# Reading a Nanobody Interface on a DUF6438 Domain, One Mutation at a Time

## The surface and the starting point

The surface we look at today is a patch of β-strands with loops at its edge. It mixes exposed aromatic rings with charged side chains of both signs, so a binder here needs grease and charge in the right places. The target is a DUF6438 domain-containing protein from *Halanaerobium saccharolyticum*, and the binder is a nanobody, a single antibody domain that reaches its target mainly through three loops, CDR1 to CDR3.

Everything said here about structure and binding is computed, not measured. Whether any of these designs really binds is unknown.

Residues are numbered sequentially along each chain, not by an antibody scheme.

Target sequence: MFKKISLERTACYGHCPIYKLDIFADGKVNYFGELFVRIEGFKSWQLSAESIEKLNEVIYKYDYFNIKEQMVTMMSSDSPSCITEIKMDDGRERKIKNDYGCNQWPLKLKAFENRIDKIVNSEQYVNEDE

Starting nanobody: QVQLQESGGGLVQPGGSLRLSCAASGSDFIVLSMGWYRQTPGNQRELVATILSSGRMYYADSLKGRFTISRENAENTVYLQMNSLKPEDTAIYYCKYVLEFTDTIRETYWGQGTQVTVSS

Co-folded model of the target and the binder:
């Protein structure tokens, strides 16, 4: 069971969304929009029990704590990073900075990061309306 | 207990220049970004320019290179140099700081606003 999940998306050369999510075991989500997001500043909301369960499921499904680095064969300096930090109730902690400009991490890590956003629906504050 | 102190606004003729400044007082924080927004009556506050802690700068496309953001890190001060001012630049200008505190809490601070009026 997770105690806390943090996800941060950083600057790129262009207009990439810059924001941070903090997700707690009780389902509280804290969002801070810094720049190039629809809603800047602080927002907070409550996840359903189903969403909390889904977050725990994807941590194990993607094997977050055992994801291995790869040999870097590509690098770009203008890409954003996604920074995740997960603390479990059993004492395990891991922080990963996934630089999208290089191939240090397998593609499943990016898929996992995107699943977090979808499960918590951060898109309501990050993305422009249709 | 962060306080922002803005200065440099006022009345200027078209084609003139102004330099806005905004200093953040206080301690026990890291500055993540500093920037300027402006607002006219009946409209949303819009981004003018931002400088990130890395030194990376962003400008609103509508400025067409007339404005320059800069900073003095030792004094936690951000500047906006506004050149070739036009009547449409008339607005209240707000400085914005994004800070991170010792427990990784992030907060946005806004200045009180500084009127810039461009009129003959």
């Amino acid at each position: 069971m997770f105690k806390k999940i943090s996800l941060e998306r950083t600057a790129c050369y262009g207009h990439c969304p810059i924001y941070k999510l903090d997700i707690f075991a009780d389902g509280k989500v804290n969002y801070f929009g810094e720049l190039f997001v629809r809603i800047e500043g602080f927002k907070s909301w409550q996840l359903s029990a189903e969403s909390i369960e889904k977050l725990n499921e994807v941590i194990y499904k993607y094997d977050y704590f055992n994801i291995k680095e790869q040999m870097v064969t590509m690098m770009s300096s203008d890409s954003p990073s996604c920074i995740t930090e997960i603390k479990m109730d059993d004492g395990r902690e891991r922080k990963i900075k996934n630089d999208y400009g290089c191939n240090q991490w397998p593609l499943k890590l990016k898929a996992f990061e995107n699943r977090i956003d979808k499960i918590v629906n951060s898109e309501q504050y990050v993305n422009e309306d249709e | 207990q962060v306080q922002l102190q803005e200065s440099g606004g006022g009345l200027v003729q078209p084609g003139g220049s102004l330099r806005l400044s905004c200093a953040a007082s206080g301690s026990d924080f890291i500055v993540l970004s500093m920037g300027w927004y402006r607002q006219t009556p009946g409209n949303q506050r819009e981004l003018v320019a931002t400088i990130l802690s890395s030194g990376r700068m962003y400008y609103a496309d509508s400025l067409k290179g007339r404005f320059t953001i800069s900073r003095e890190n030792a004094e936690n001060t951000v500047y906006l140099q506004m050149n070739s001012l036009k009547p449409e630049d008339t607005a209240i200008y707000y400085c914005k700081y994004v800070l991170e505190f010792t427990d990784t809490i992030r907060e946005t601070y806004w200045g009180q606003g500084t009127q810039v009026t461009v009129s003959s």

In the starting model, CDR3 does much of the work. Its Arg106 forms a salt bridge with the target's Glu8 and lies against the target's Phe32 and Lys20, although Lys20 carries the same charge. Lys96 pairs with the target's Glu40 and hydrogen-bonds to the backbone of Glu34. Val98 rests on the target's Phe32 and Glu34. From CDR2, Tyr58 reaches the target's Cys12, Leu35 and Phe36, while Thr50 touches Leu35 and Arg56 touches Cys12. Ser33 in CDR1 and Tyr37 in the framework hydrogen-bond to the target's Glu34 and Glu40.

Each step changes this parent sequence, and a mutation is kept only if the prediction improves.

## Step 1: Arg106Leu

The first mutation is in CDR3, at the arginine just described: salt bridge to the target's Glu8, contact with Phe32 and Lys20. Leucine keeps some bulk but gives up the charge.

The predicted effect is strongly negative, and the parent sequence stays as it is. The model no longer settles on a reliable placement, so there are no new contacts to read. A likely reason is that an uncharged side chain leaves the target's Glu8 without its partner.

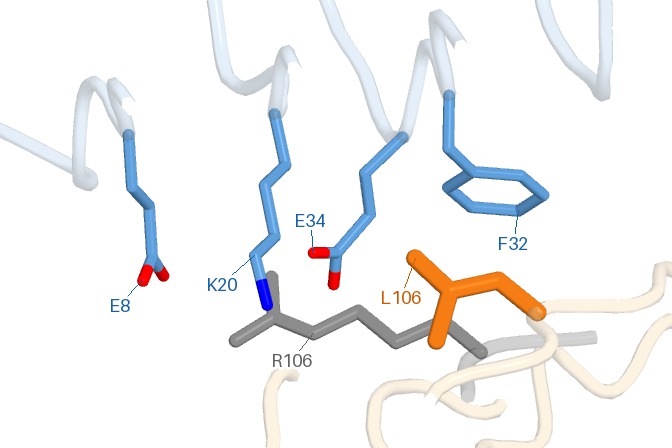
Close-up of Arg106Leu, with the old side chain in gray, the new one in orange and the target's Glu8, Lys20, Phe32 and Glu34 in blue. Each close-up shows one of several predicted models, with close polar atoms joined by dashes; the description keeps to bonds found in a majority of the models.

## Step 2: Thr50Pro

We move to CDR2, where Thr50 sits against the target's Leu35. The mutation replaces it with proline.

The modelled interaction gets much weaker, and the mutation is dropped. Again the binder has no dependable position on the target. Losing one small contact hardly accounts for that; proline's rigid backbone may disturb the loop, though the contacts cannot show it.

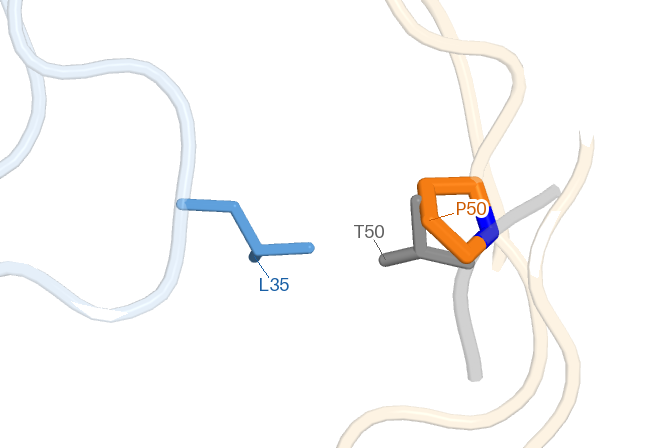
Close-up of Thr50Pro beside the target's Leu35.

## Step 3: Val98Asn

Back in CDR3, Val98 packs on the target's Phe32 and Glu34. Asparagine is similar in size but polar.

Here the predicted effect is strongly positive, and Asn98 enters the parent sequence. Asn98 itself keeps only the contact with the target's Phe32. Other parts of CDR3 gain: Asp103 forms a salt bridge with the target's Lys4 and a hydrogen bond from its own backbone to Lys20, and Thr104 now touches Asp22. Lys96 loses its hydrogen bond to the backbone of Glu34. One plausible reading is that a polar side chain is more at ease than valine beside the charged Glu34.

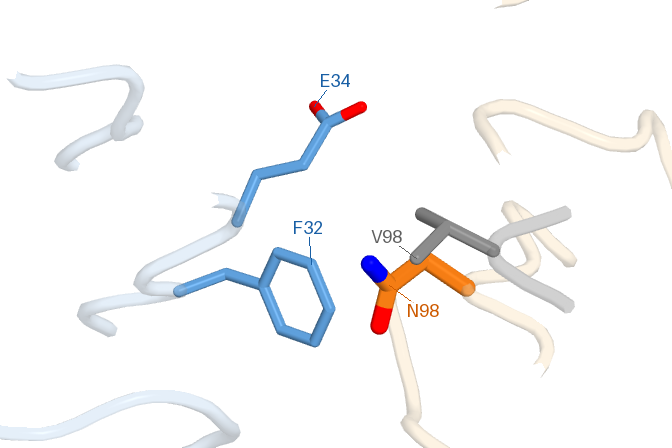
Close-up of Val98Asn with the target's Phe32 and Glu34.

## Step 4: Asn98Ile

The same position changes again. Asn98, resting on the target's Phe32, becomes isoleucine, which is greasy like the original valine but larger.

The modelled interaction gets far weaker, so Asn98 stays. Isoleucine does touch both Phe32 and Glu34 of the target, and Arg56 gains contact with Tyr13. Yet Ser33 loses its hydrogen bond to Glu34, Asp103 its salt bridge with Lys4, and Thr104 its contact with Asp22. This fits the previous inference: more contact at position 98 does not help if the side chain is hydrophobic.

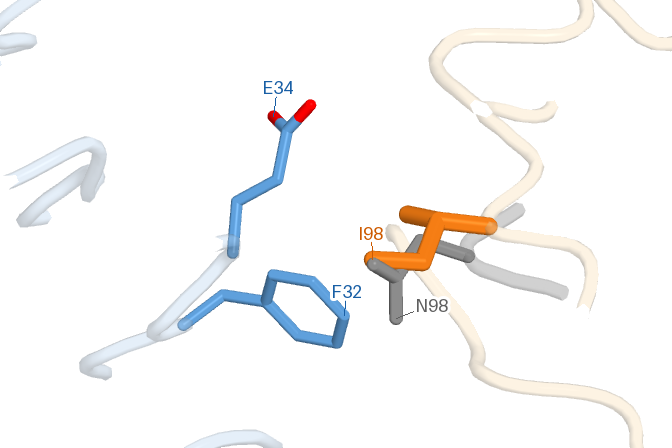
Close-up of Asn98Ile with the target's Phe32 and Glu34.

## Step 5: Arg106Lys

Arg106 still holds its salt bridge with the target's Glu8 and its contacts with Lys20 and Phe32. Lysine preserves the positive charge on a differently shaped side chain.

The predicted effect is strongly negative, and arginine remains. The whole binder shifts on the surface. Lys106 ends up against the target's Phe42, without the salt bridge to Glu8. Leu32, Leu47 and Leu52 pick up contacts with the target's Phe42, Leu35 and Glu34, but Ser33, Thr50 and Tyr58 each lose one. Positive charge alone seems not to be enough here; arginine's larger, flatter charged group probably matters too.

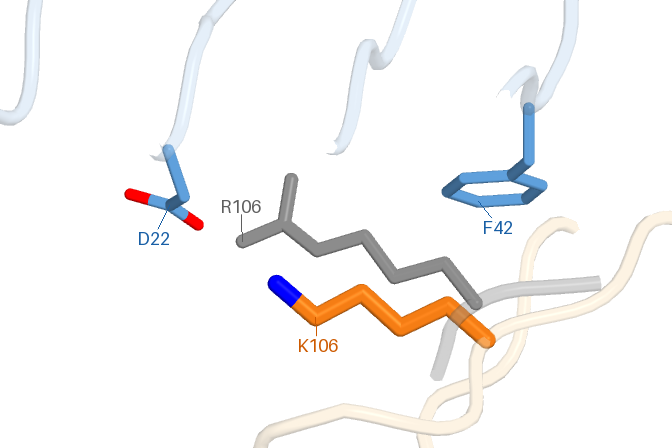
Close-up of Arg106Lys, with the old binder laid onto the new pose and the target's Asp22 and Phe42 shown.

## Step 6: Thr108Leu

Near the end of CDR3, Thr108 only grazes the target's Phe32 and Gly41. The mutation puts in leucine, which is longer and fully hydrophobic.

The predicted effect is positive, and Leu108 joins the parent sequence. The new side chain packs on the target's Phe32, Glu40 and Gly41. Nearby, the side chains of Lys96 and Asn98 both hydrogen-bond to the backbone of Glu34, and Asn98 also touches Glu34 itself. The extra reach of leucine is the likely source of the fuller contact.

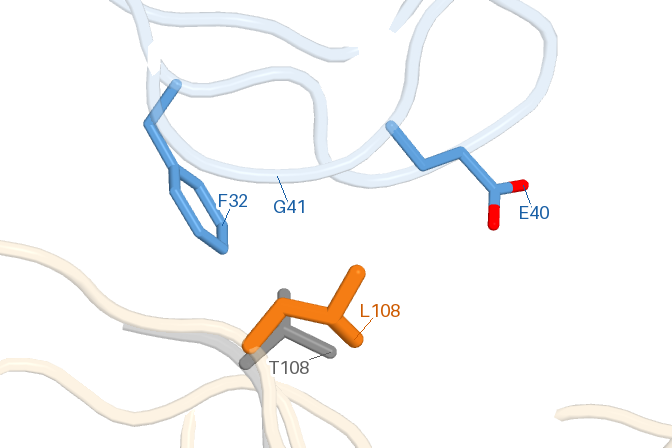
Close-up of Thr108Leu with the target's Phe32, Glu40 and Gly41.

## Step 7: Arg56Ile

In CDR2 of the current parent sequence, Arg56 makes a salt bridge with the target's Asp78. Isoleucine removes that charge.

The predicted effect is neutral, so the parent sequence is unchanged. Ile56 packs on the target's Tyr13 instead, while Asn98 loses its hydrogen bond to the backbone of Glu34. Perhaps the hydrophobic contact with Tyr13 makes up for the missing charge pair.

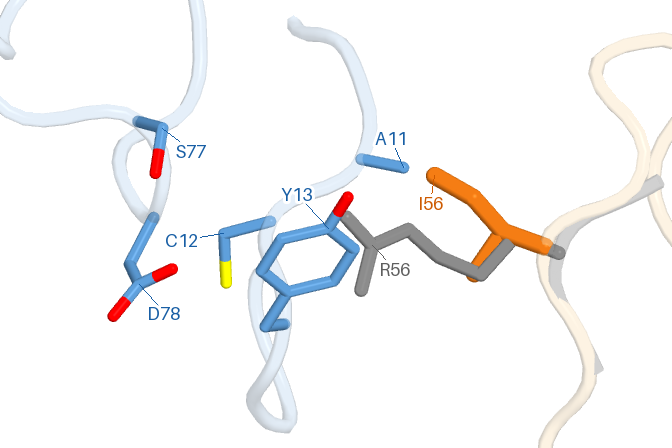
Close-up of Arg56Ile with the target's Ala11, Cys12, Tyr13, Ser77 and Asp78.

## Step 8: Thr104Asp

Thr104, in CDR3, lies against the target's Asp22 and Phe24. Aspartate brings a negative charge close to another one.

The modelled interaction stays about as strong, and threonine is retained. Asp104 holds no lasting contact with the target, which fits repulsion from Asp22. Its neighbour Asp103 loses both the salt bridge with Lys4 and the backbone hydrogen bond to Lys20. Why such losses cost so little in the prediction is not clear from the contacts.

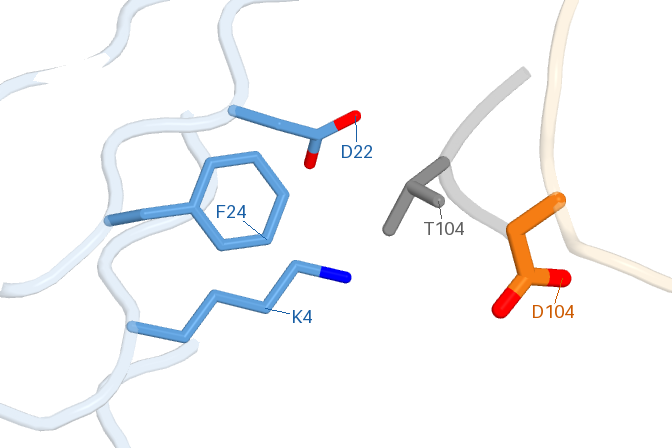
Close-up of Thr104Asp with the target's Lys4, Asp22 and Phe24.

## Step 9: Glu107Pro

Glu107 is a CDR3 residue between two that matter to the modelled contacts, Arg106 and Leu108. It makes only slight contact with the target's Phe32 and Phe42. The mutation is to proline.

The predicted effect is strongly negative, and Glu107 stays. The model cannot place this variant with confidence. Since the old side chain did so little, the trouble more likely comes from proline's stiff backbone than from a lost contact.

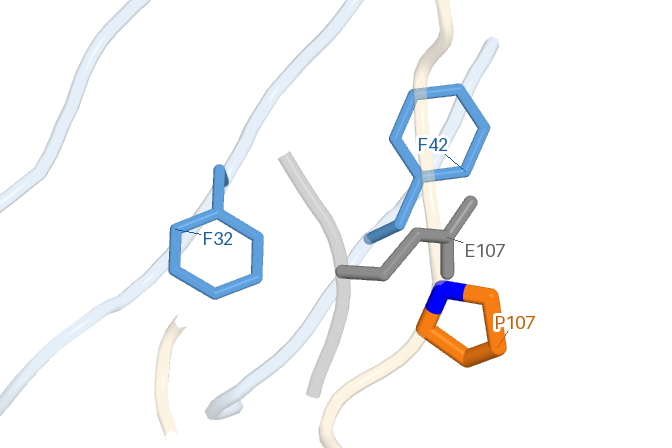
Close-up of Glu107Pro, with the variant laid onto the earlier design's pose and the target's Phe32 and Phe42 shown.

## Step 10: Asp103Ser

Asp103 makes two links: its side chain pairs with the target's Lys4, and its backbone hydrogen-bonds to Lys20. Serine is smaller and uncharged.

No real change is predicted, and aspartate is kept. Ser103 loses the salt bridge but retains the backbone hydrogen bond to Lys20. The charge pair with Lys4 therefore appears to add little to the modelled binding.

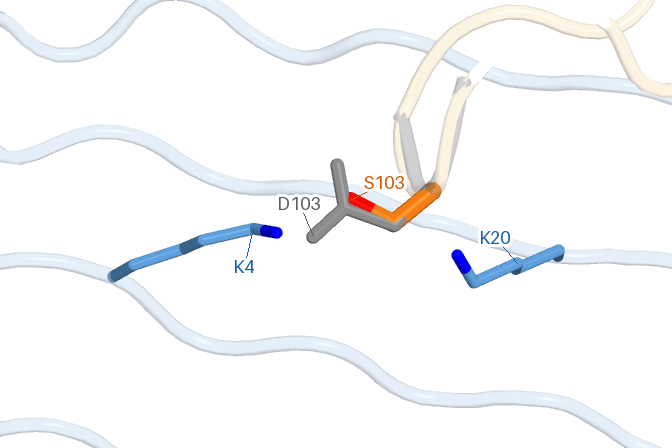
Close-up of Asp103Ser with the target's Lys4 and Lys20.

## Step 11: Thr104Ser

Thr104 returns, still touching the target's Asp22 and Phe24. Serine is nearly the same side chain without the methyl group.

The predicted effect is again neutral, and the parent sequence carries on. Ser104 has no steady contact with the target, and Asp103 once more loses its links to Lys4 and Lys20. The missing methyl may explain the lost touch; the unchanged prediction suggests that this contact is not critical.

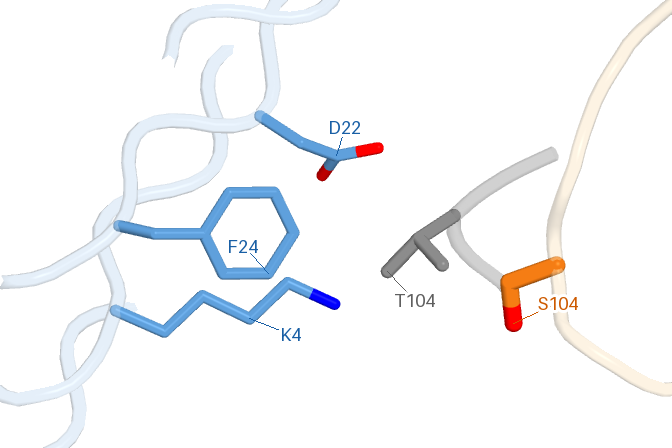
Close-up of Thr104Ser with the target's Lys4, Asp22 and Phe24.

## Step 12: Leu108Gln

Leu108 packs on the target's Phe32, Glu40 and Gly41. Glutamine has similar reach but a polar end.

The modelled interaction is essentially unchanged, so leucine stays. Gln108 still lies against Phe32 and Gly41, though not Glu40, and Lys96 loses its hydrogen bond to the backbone of Glu34. Set beside the shorter threonine, this hints that length counts for more than greasiness at position 108.

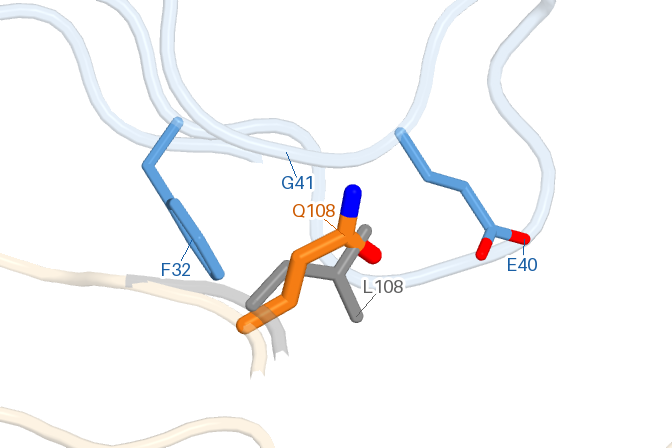
Close-up of Leu108Gln with the target's Phe32, Glu40 and Gly41.

## Step 13: Tyr58Ser

Tyr58, in CDR2, hydrogen-bonds to the backbone of the target's Cys12 and packs on Leu35 and Phe36. Serine keeps a hydroxyl but loses the ring.

The predicted effect is negative, and tyrosine is retained. Ser58 manages only a faint contact with Phe36. It is probably too small to replace what the aromatic ring covers.

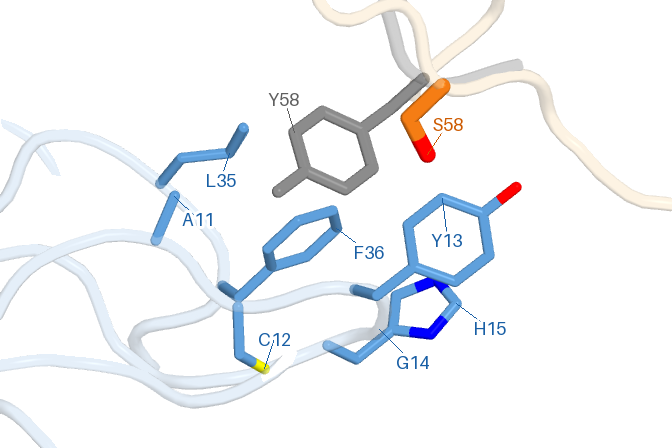
Close-up of Tyr58Ser with the target's Ala11, Cys12, Tyr13, Gly14, His15, Leu35 and Phe36.

## Step 14: Asp103Pro

Asp103 still has its salt bridge with the target's Lys4 and its backbone hydrogen bond to Lys20. This time it becomes proline.

The prediction barely moves, and aspartate remains. Pro103 keeps the backbone hydrogen bond to Lys20 and gives up the salt bridge, just as serine does. The loop apparently tolerates proline here, and the charge again looks dispensable.

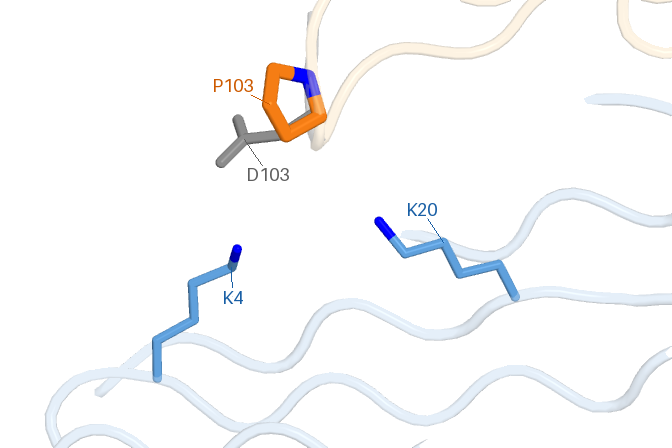
Close-up of Asp103Pro with the target's Lys4 and Lys20.

## Step 15: Ile105Tyr

Ile105, in CDR3 beside Arg106, has only a slight contact with the target's Asn30. Tyrosine is larger and aromatic.

The modelled interaction gets stronger, and Tyr105 is carried forward. Its ring packs on the target's Phe42, and the backbone of Thr104 now hydrogen-bonds to Asn30. Lys96 and Asn98 lose their hydrogen bonds to the backbone of Glu34. Contact between two aromatic side chains plausibly outweighs that loss.

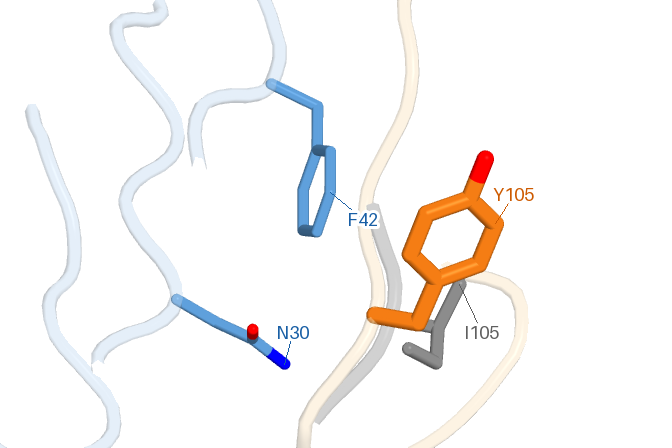
Close-up of Ile105Tyr with the target's Asn30 and Phe42.

## The overall best design

The best design is the starting nanobody with Val98Asn + Ile105Tyr + Thr108Leu, and its predicted binding is far better than that of the start.

Best design: QVQLQESGGGLVQPGGSLRLSCAASGSDFIVLSMGWYRQTPGNQRELVATILSSGRMYYADSLKGRFTISRENAENTVYLQMNSLKPEDTAIYYCKYNLEFTDTYRELYWGQGTQVTVSS

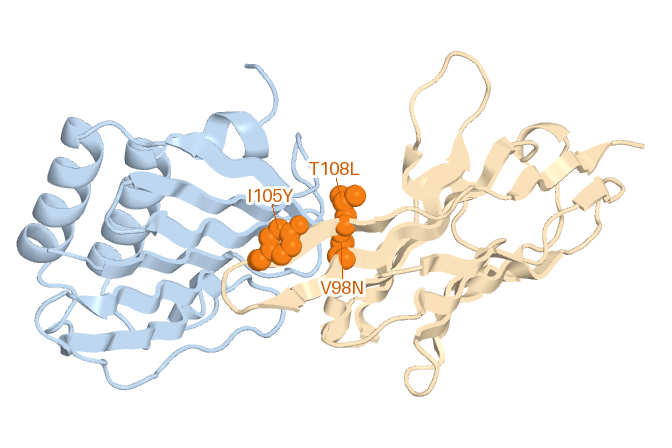
The whole final complex, with the target in pale blue, the binder in pale orange and the side chains that differ from the start as orange spheres.

## What this target wants from a binder

The predictions favor a CDR3 that combines one well-placed positive charge with good cover over the aromatic residues. Position 106 wants arginine, facing the target's Glu8 and Phe32; neither leucine nor lysine substitutes for it. Position 98, by Phe32 and Glu34, favors polar asparagine over valine or isoleucine. Position 108 wants a side chain long enough to cover Phe32 and Gly41, and leucine and glutamine serve about equally well. At position 105, tyrosine against Phe42 is favored over isoleucine, the only alternative seen.

In CDR2, Tyr58 deserves to stay for its hold on Cys12, Leu35 and Phe36. Positions 56, 103 and 104 look more forgiving, though they were varied before Tyr105 arrived. Ser33, Tyr37 and Lys96 contact Glu34 or Glu40 in the final model, but were never varied, so their importance is open.

What to avoid: proline at positions 50 and 107, hydrophobic side chains at 98, and any loss of the arginine at 106. The wider lesson is that counting contacts is not enough. Some salt bridges can go at little predicted cost, while a residue that hardly touches the target can still be a poor place for proline.